# Mutations in a minibinder against a type VI secretion protein

The target was a type VI secretion protein from Enterobacterales.

Target sequence: MAQHGRKALLVMLTGLLLCGCMSFKKTEPEVAYYHITFSATREANINKQQAPVPLKISVLTLRSDSAFMSADFFALHNKAASTLGDNLLGNEQFFLLPGGESIKISGEKKNERYYIGVIGEFQDLNNKTWRLIIPIVNAKKPPLYKFWNRQPPPQVIKVVANGQGLSVAENSGREK

Starting binder sequence: MLTKKELAELYKKYMKENNIDPYQPDKKDIKKVAKYFRKNFGDQKFLKRYKKTSDAGLVAVLILYVQDRLNQ

All structures were computed, and every effect was inferred by comparing predicted interfaces, without any measurement.

## 1. D to N at position 68

In the starting binder, D68 lay in helix 3 and made only glancing contact with target K56 and F95. Its mutation to N was predicted to lower affinity, and the starting sequence remained the working design. The variant could not be placed reliably on the target. N resembles D in shape but has no charge, so the mutation may have removed an attraction to the positively charged K56.

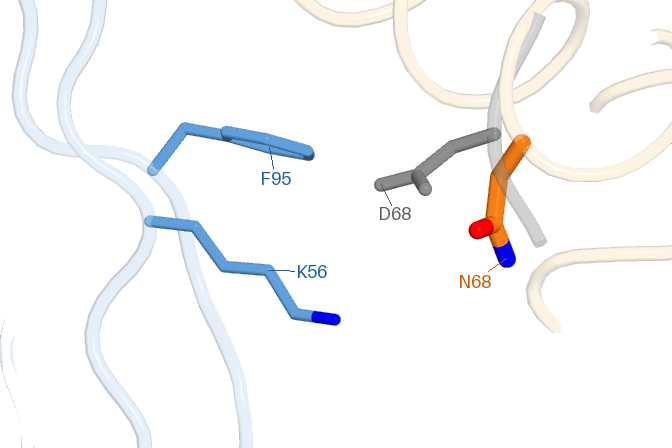
D to N at position 68, superimposed on the earlier pose, with the old side chain in gray, the new one in orange and target K56 and F95 in blue. Throughout, dashed lines are the polar contacts of just the one model drawn; a bond that most other predictions lack is treated as absent in the text.

## 2. Y to G at position 50

The binder's loop residue Y50 formed a hydrogen bond to the backbone of target F95 and packed against F95 and I103. As a result of its mutation to G, predicted affinity was lost, and Y50 was retained. No dependable binding arrangement emerged. Removing the side chain probably left this hydrophobic patch uncovered, and G may also have loosened the loop.

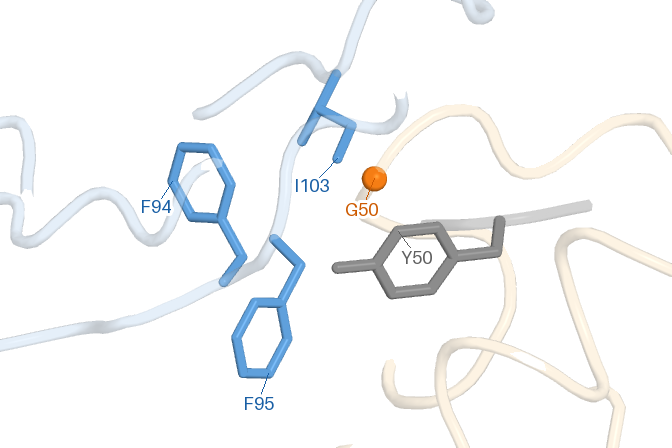
Y to G at position 50, superimposed on the earlier pose, with target F94, F95 and I103.

## 3. Y to L at position 50

This trial put L in place of the same binder residue, whose ring lay against target F95 and I103. The binder bearing L50 was expected to engage the target less tightly than the working design, and it was set aside. Its placement was uncertain. Hydrophobicity alone appeared insufficient here, perhaps because a branched aliphatic side chain lacks the reach and flat face of an aromatic ring.

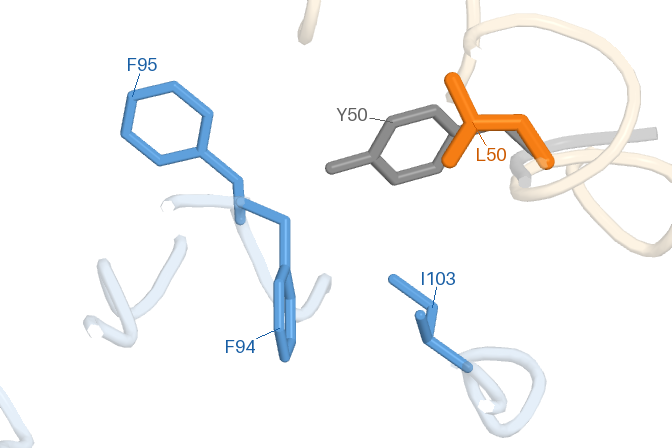
Y to L at position 50, overlaid on the earlier pose, with target F94, F95 and I103.

## 4. T to N at position 53

T53, in the binder's loop, only grazed target L97 and E101. The prediction for its mutation to N was a loss in affinity, so the working design was unchanged. The variant had no well-defined position on the target. One possible reason is that the longer, more polar amide was poorly accommodated beside the hydrophobic L97.

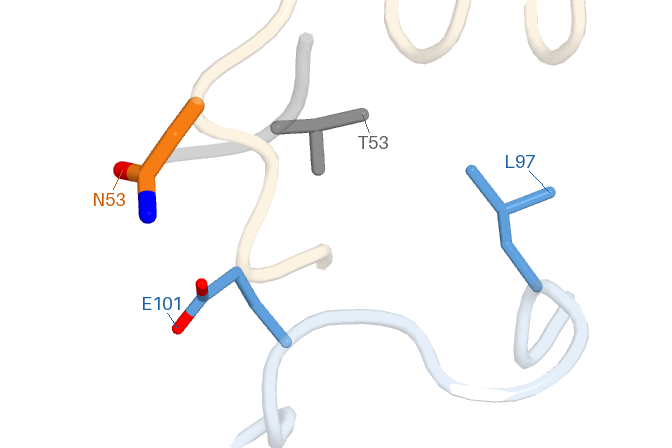
T to N at position 53, overlaid on the earlier pose, with target L97 and E101.

## 5. Y to W at position 50

Binder Y50, with its hydrogen bond to the target F95 backbone and its packing against F95 and I103, was mutated to W. As a result, computed affinity was neither appreciably gained nor lost, and Y50 stayed. The binder adopted a different pose, in which W50 packed against F95 without the hydrogen bond or the I103 contact. Set beside G and L, this suggested that a large aromatic ring mattered, although the altered pose limited the comparison.

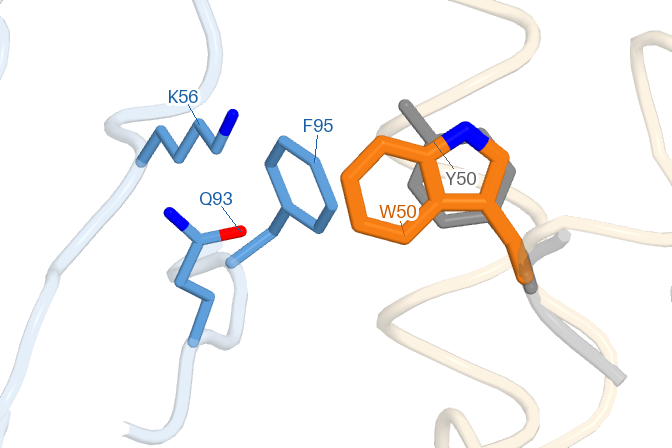
Y to W at position 50, with the old binder superimposed on the new pose beside target K56, Q93 and F95.

## 6. K to Y at position 45

The binder's loop residue K45 made marginal contact with target E92. The binder bearing Y at this position was predicted to engage the target about as tightly as the working design, which was kept. The pose changed, and Y45 had no consistent partner on the target. Any attraction between K45 and E92 therefore seemed to contribute little.

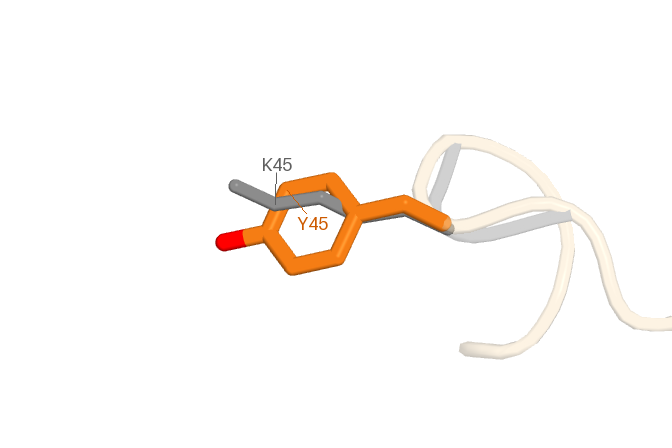
K to Y at position 45, with the old binder superimposed on the new pose and no target residue near enough to be drawn.

## 7. L to F at position 64

L64, in binder helix 3, rested against target P54 and F95. Its mutation to F was read as a loss in predicted affinity and was not carried forward. No reliable complex was obtained. Although an aromatic ring can pack well against another, the space beside P54 and F95 may have been too confined for a larger, more rigid side chain.

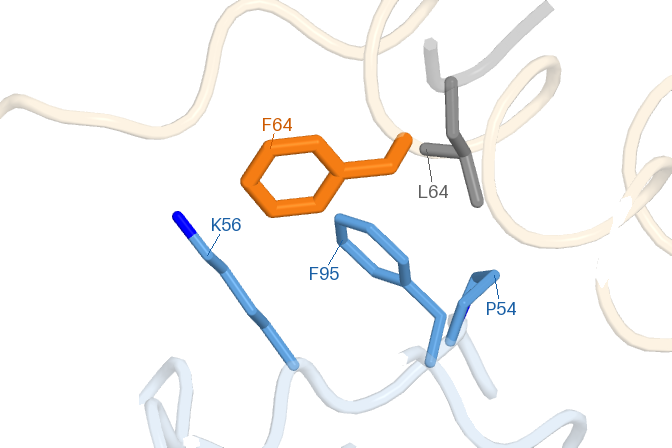
L to F at position 64, with target P54, K56 and F95.

## 8. T to A at position 53

Binder T53, in light contact with target L97 and E101, was mutated to A. The result was a large gain in predicted affinity, and this variant became the working design. A53 itself only brushed L97, but binder Y50 now packed against that residue too, while binder R49 lost its packing against target F94. The benefit was probably indirect, with a smaller side chain letting the loop settle and Y50 cover more of the hydrophobic surface.

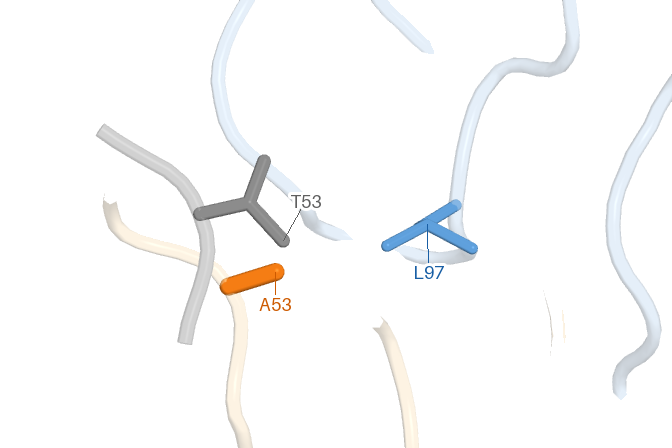
T to A at position 53, with target L97.

## 9. R to Y at position 69

R69, in binder helix 3, scarcely reached target H77. The binder bearing Y69 was predicted to engage the target more tightly than the working design, and the mutation was carried forward alongside A53. Y69 made only faint contact with target Q93, and binder D68 lost contact with target F95. These contacts did not explain the gain. Removing a positive charge in the general vicinity of target K56 may have helped, but this was speculative.

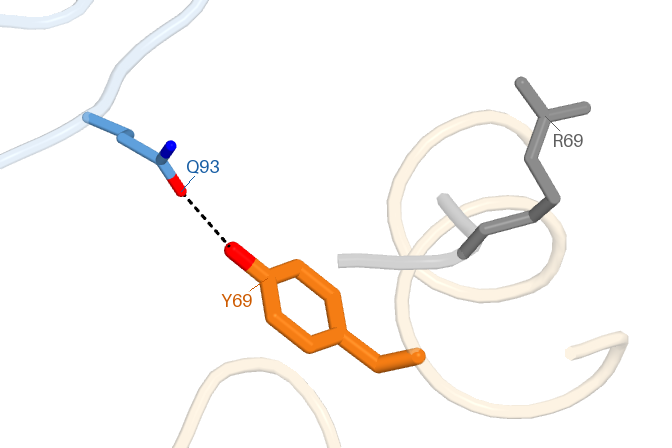
R to Y at position 69, with the old binder overlaid on the new pose beside target Q93.

## 10. Y to R at position 65

Y65, in binder helix 3, packed against target F95. The prediction for its mutation to R was a large loss in affinity, and Y65 was retained. The variant could not be positioned with confidence. Exchanging an aromatic ring for a flexible, charged side chain probably disrupted the hydrophobic enclosure of F95, to which binder Y50 and L64 also contributed.

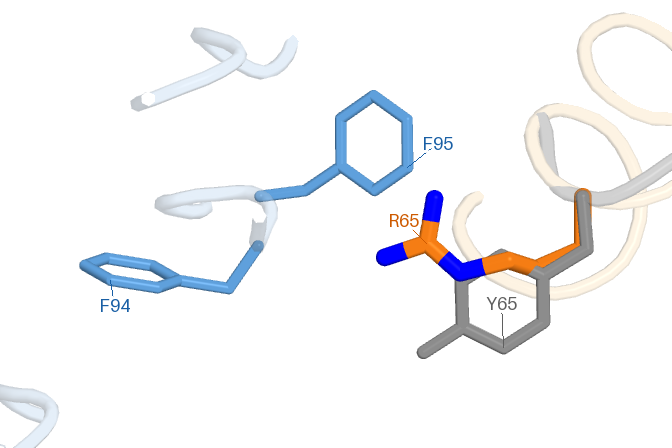
Y to R at position 65, superimposed on the earlier pose, with target F94 and F95.

## 11. L to A at position 64

Binder L64, which lay against target P54 and F95, was mutated to A. As a result, modelled affinity was gained, and A64 joined A53 and Y69 in the working design. A64 kept the F95 contact, while binder A60 took over the packing against P54 and binder D68 packed against target K56 and F95. The shorter side chain apparently let helix 3 approach the target more closely, an interpretation consistent with the poorer result for F.

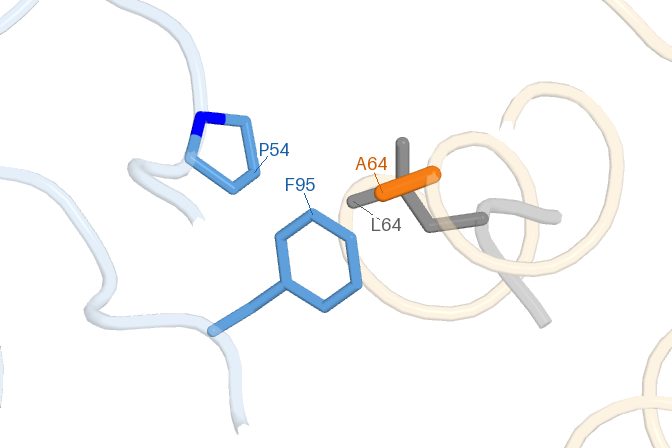
L to A at position 64, with target P54 and F95.

## 12. A to L at position 53

A53, in the binder's loop, made only slight contact with target L97. The binder bearing L53 was expected to engage the target far less tightly than the working design, so A53 was kept. L53 packed against target L97 and E101, and contacts formed between binder R49 and target F94 and between binder A64 and target P54. However, binder Y50 lost its packing against F95 and L97, and binder K52 no longer rested on E101. The bulkier residue seemed to gain its own contacts by displacing more valuable ones.

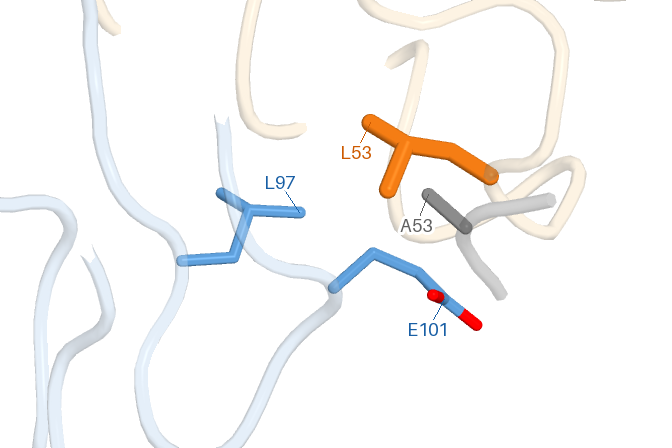
A to L at position 53, with target L97 and E101.

## 13. Y to V at position 50

In the working design, Y50 packed against target F95, L97 and I103 and formed a hydrogen bond to the F95 backbone. Its mutation to V was read as a large loss in predicted affinity and was discarded. No trustworthy pose was found. V was probably too short to span this patch, in keeping with the results for the other non-aromatic replacements, G and L.

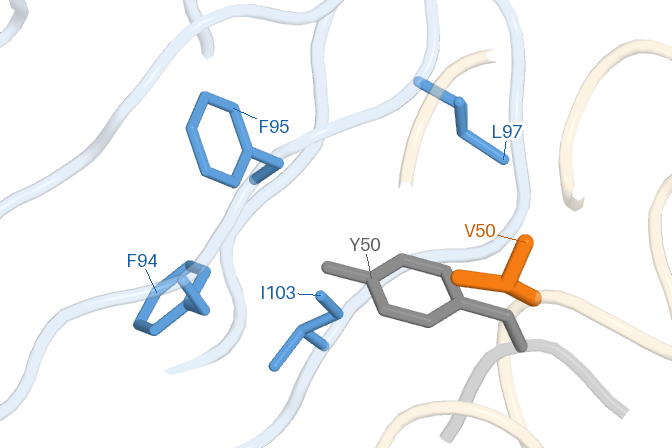
Y to V at position 50, overlaid on the earlier pose, with target F94, F95, L97 and I103.

## 14. Y to Q at position 69

Binder Y69, which just reached target Q93, was mutated to Q. Predicted affinity was essentially neither gained nor lost, and Y69 remained in the working design. Q69 made no persistent target contact. Binder R49 gained packing against target F94 and I103, as did binder A64 against target P54, while binder K4 lost its hydrogen bond to the Q93 backbone. The similar performance of Q and Y suggested that the earlier gain owed more to removing R than to adding a ring.

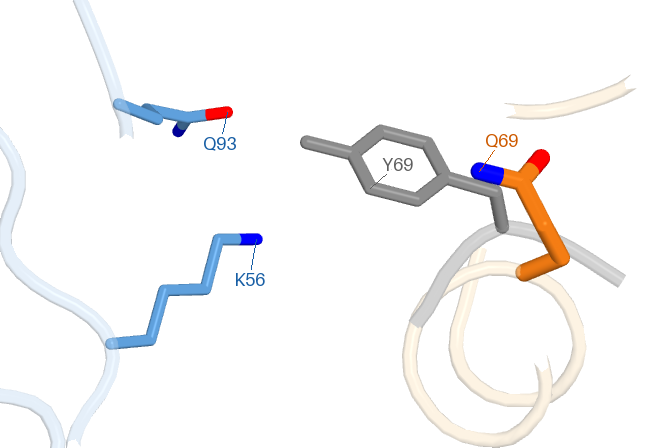
Y to Q at position 69, with target K56 and Q93.

## 15. G to T at position 57

G57, in binder helix 3, lay just within reach of target L97. The binder bearing T57 was predicted to engage the target far less tightly than the working design, and G57 was kept. T57 packed against L97, but binder K52 lost its packing against target E101, and binder K4 exchanged its hydrogen bond to the target Q93 backbone for another to that residue. The added side chain may have acted as a wedge that shifted the binder.

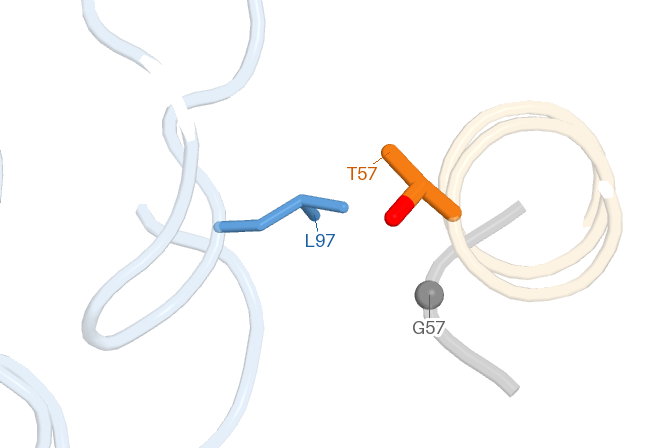
G to T at position 57, with target L97.

## 16. G to L at position 57

Binder G57, with its marginal contact to target L97, was mutated to L. The prediction was a large loss in affinity, and the working design was unchanged. The variant had no credible placement on the target. Since both the polar T and the hydrophobic L fared much worse than G, lack of room seemed a likelier cause than side-chain polarity.

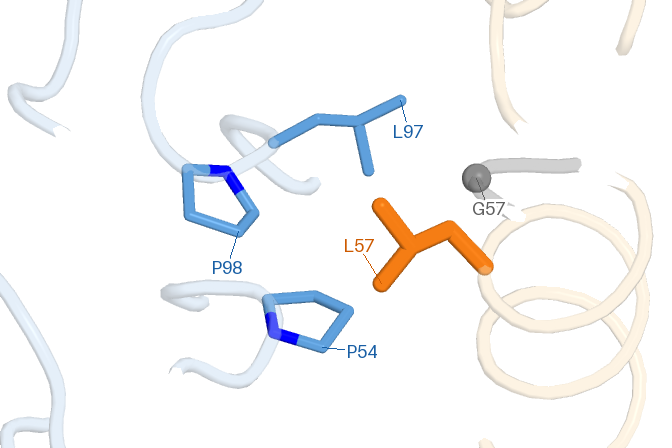
G to L at position 57, with target P54, L97 and P98.

## The final design and the preferences of the target

The best design overall carried T to A at position 53, L to A at position 64 and R to Y at position 69. Its predicted binding was far better than that of the starting design, and its interface was modelled with confidence.

Final binder sequence: MLTKKELAELYKKYMKENNIDPYQPDKKDIKKVAKYFRKNFGDQKFLKRYKKASDAGLVAVLIAYVQDYLNQ

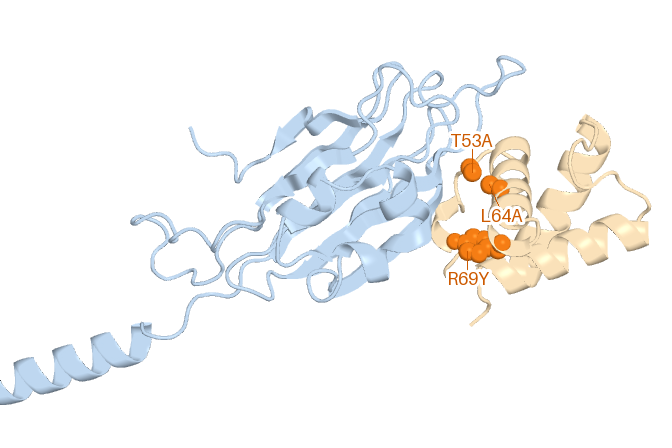
The whole final complex, with the target in pale blue, the binder in pale orange and the side chains that differ from the start as orange spheres.

The predictions favored a binder that enclosed target F95 and covered the neighboring L97 and I103. Binder Y50 packed against these residues and formed a hydrogen bond to the F95 backbone. Of its replacements, only the aromatic W was tolerated, and in a different pose. From helix 3, Y65 and A64 met target F95, V61 met L97 and A60 met P54.

Around this core, binder D68 formed a salt bridge with target K56, and its negative charge was preferred to neutral N. Binder R49 formed a salt bridge with target E92, binder K4 bonded to the target Q93 backbone, and binder K52 lay against target E101, although these binder positions were never varied.

The predictions also favored small side chains where the binder approached closely: A at positions 53 and 64, and G at position 57. At position 69, either Y or Q appeared preferable to R. They disfavored non-aromatic residues at position 50, R at position 65, and added bulk at positions 53, 57 and 64, even where the larger residue made new contacts of its own.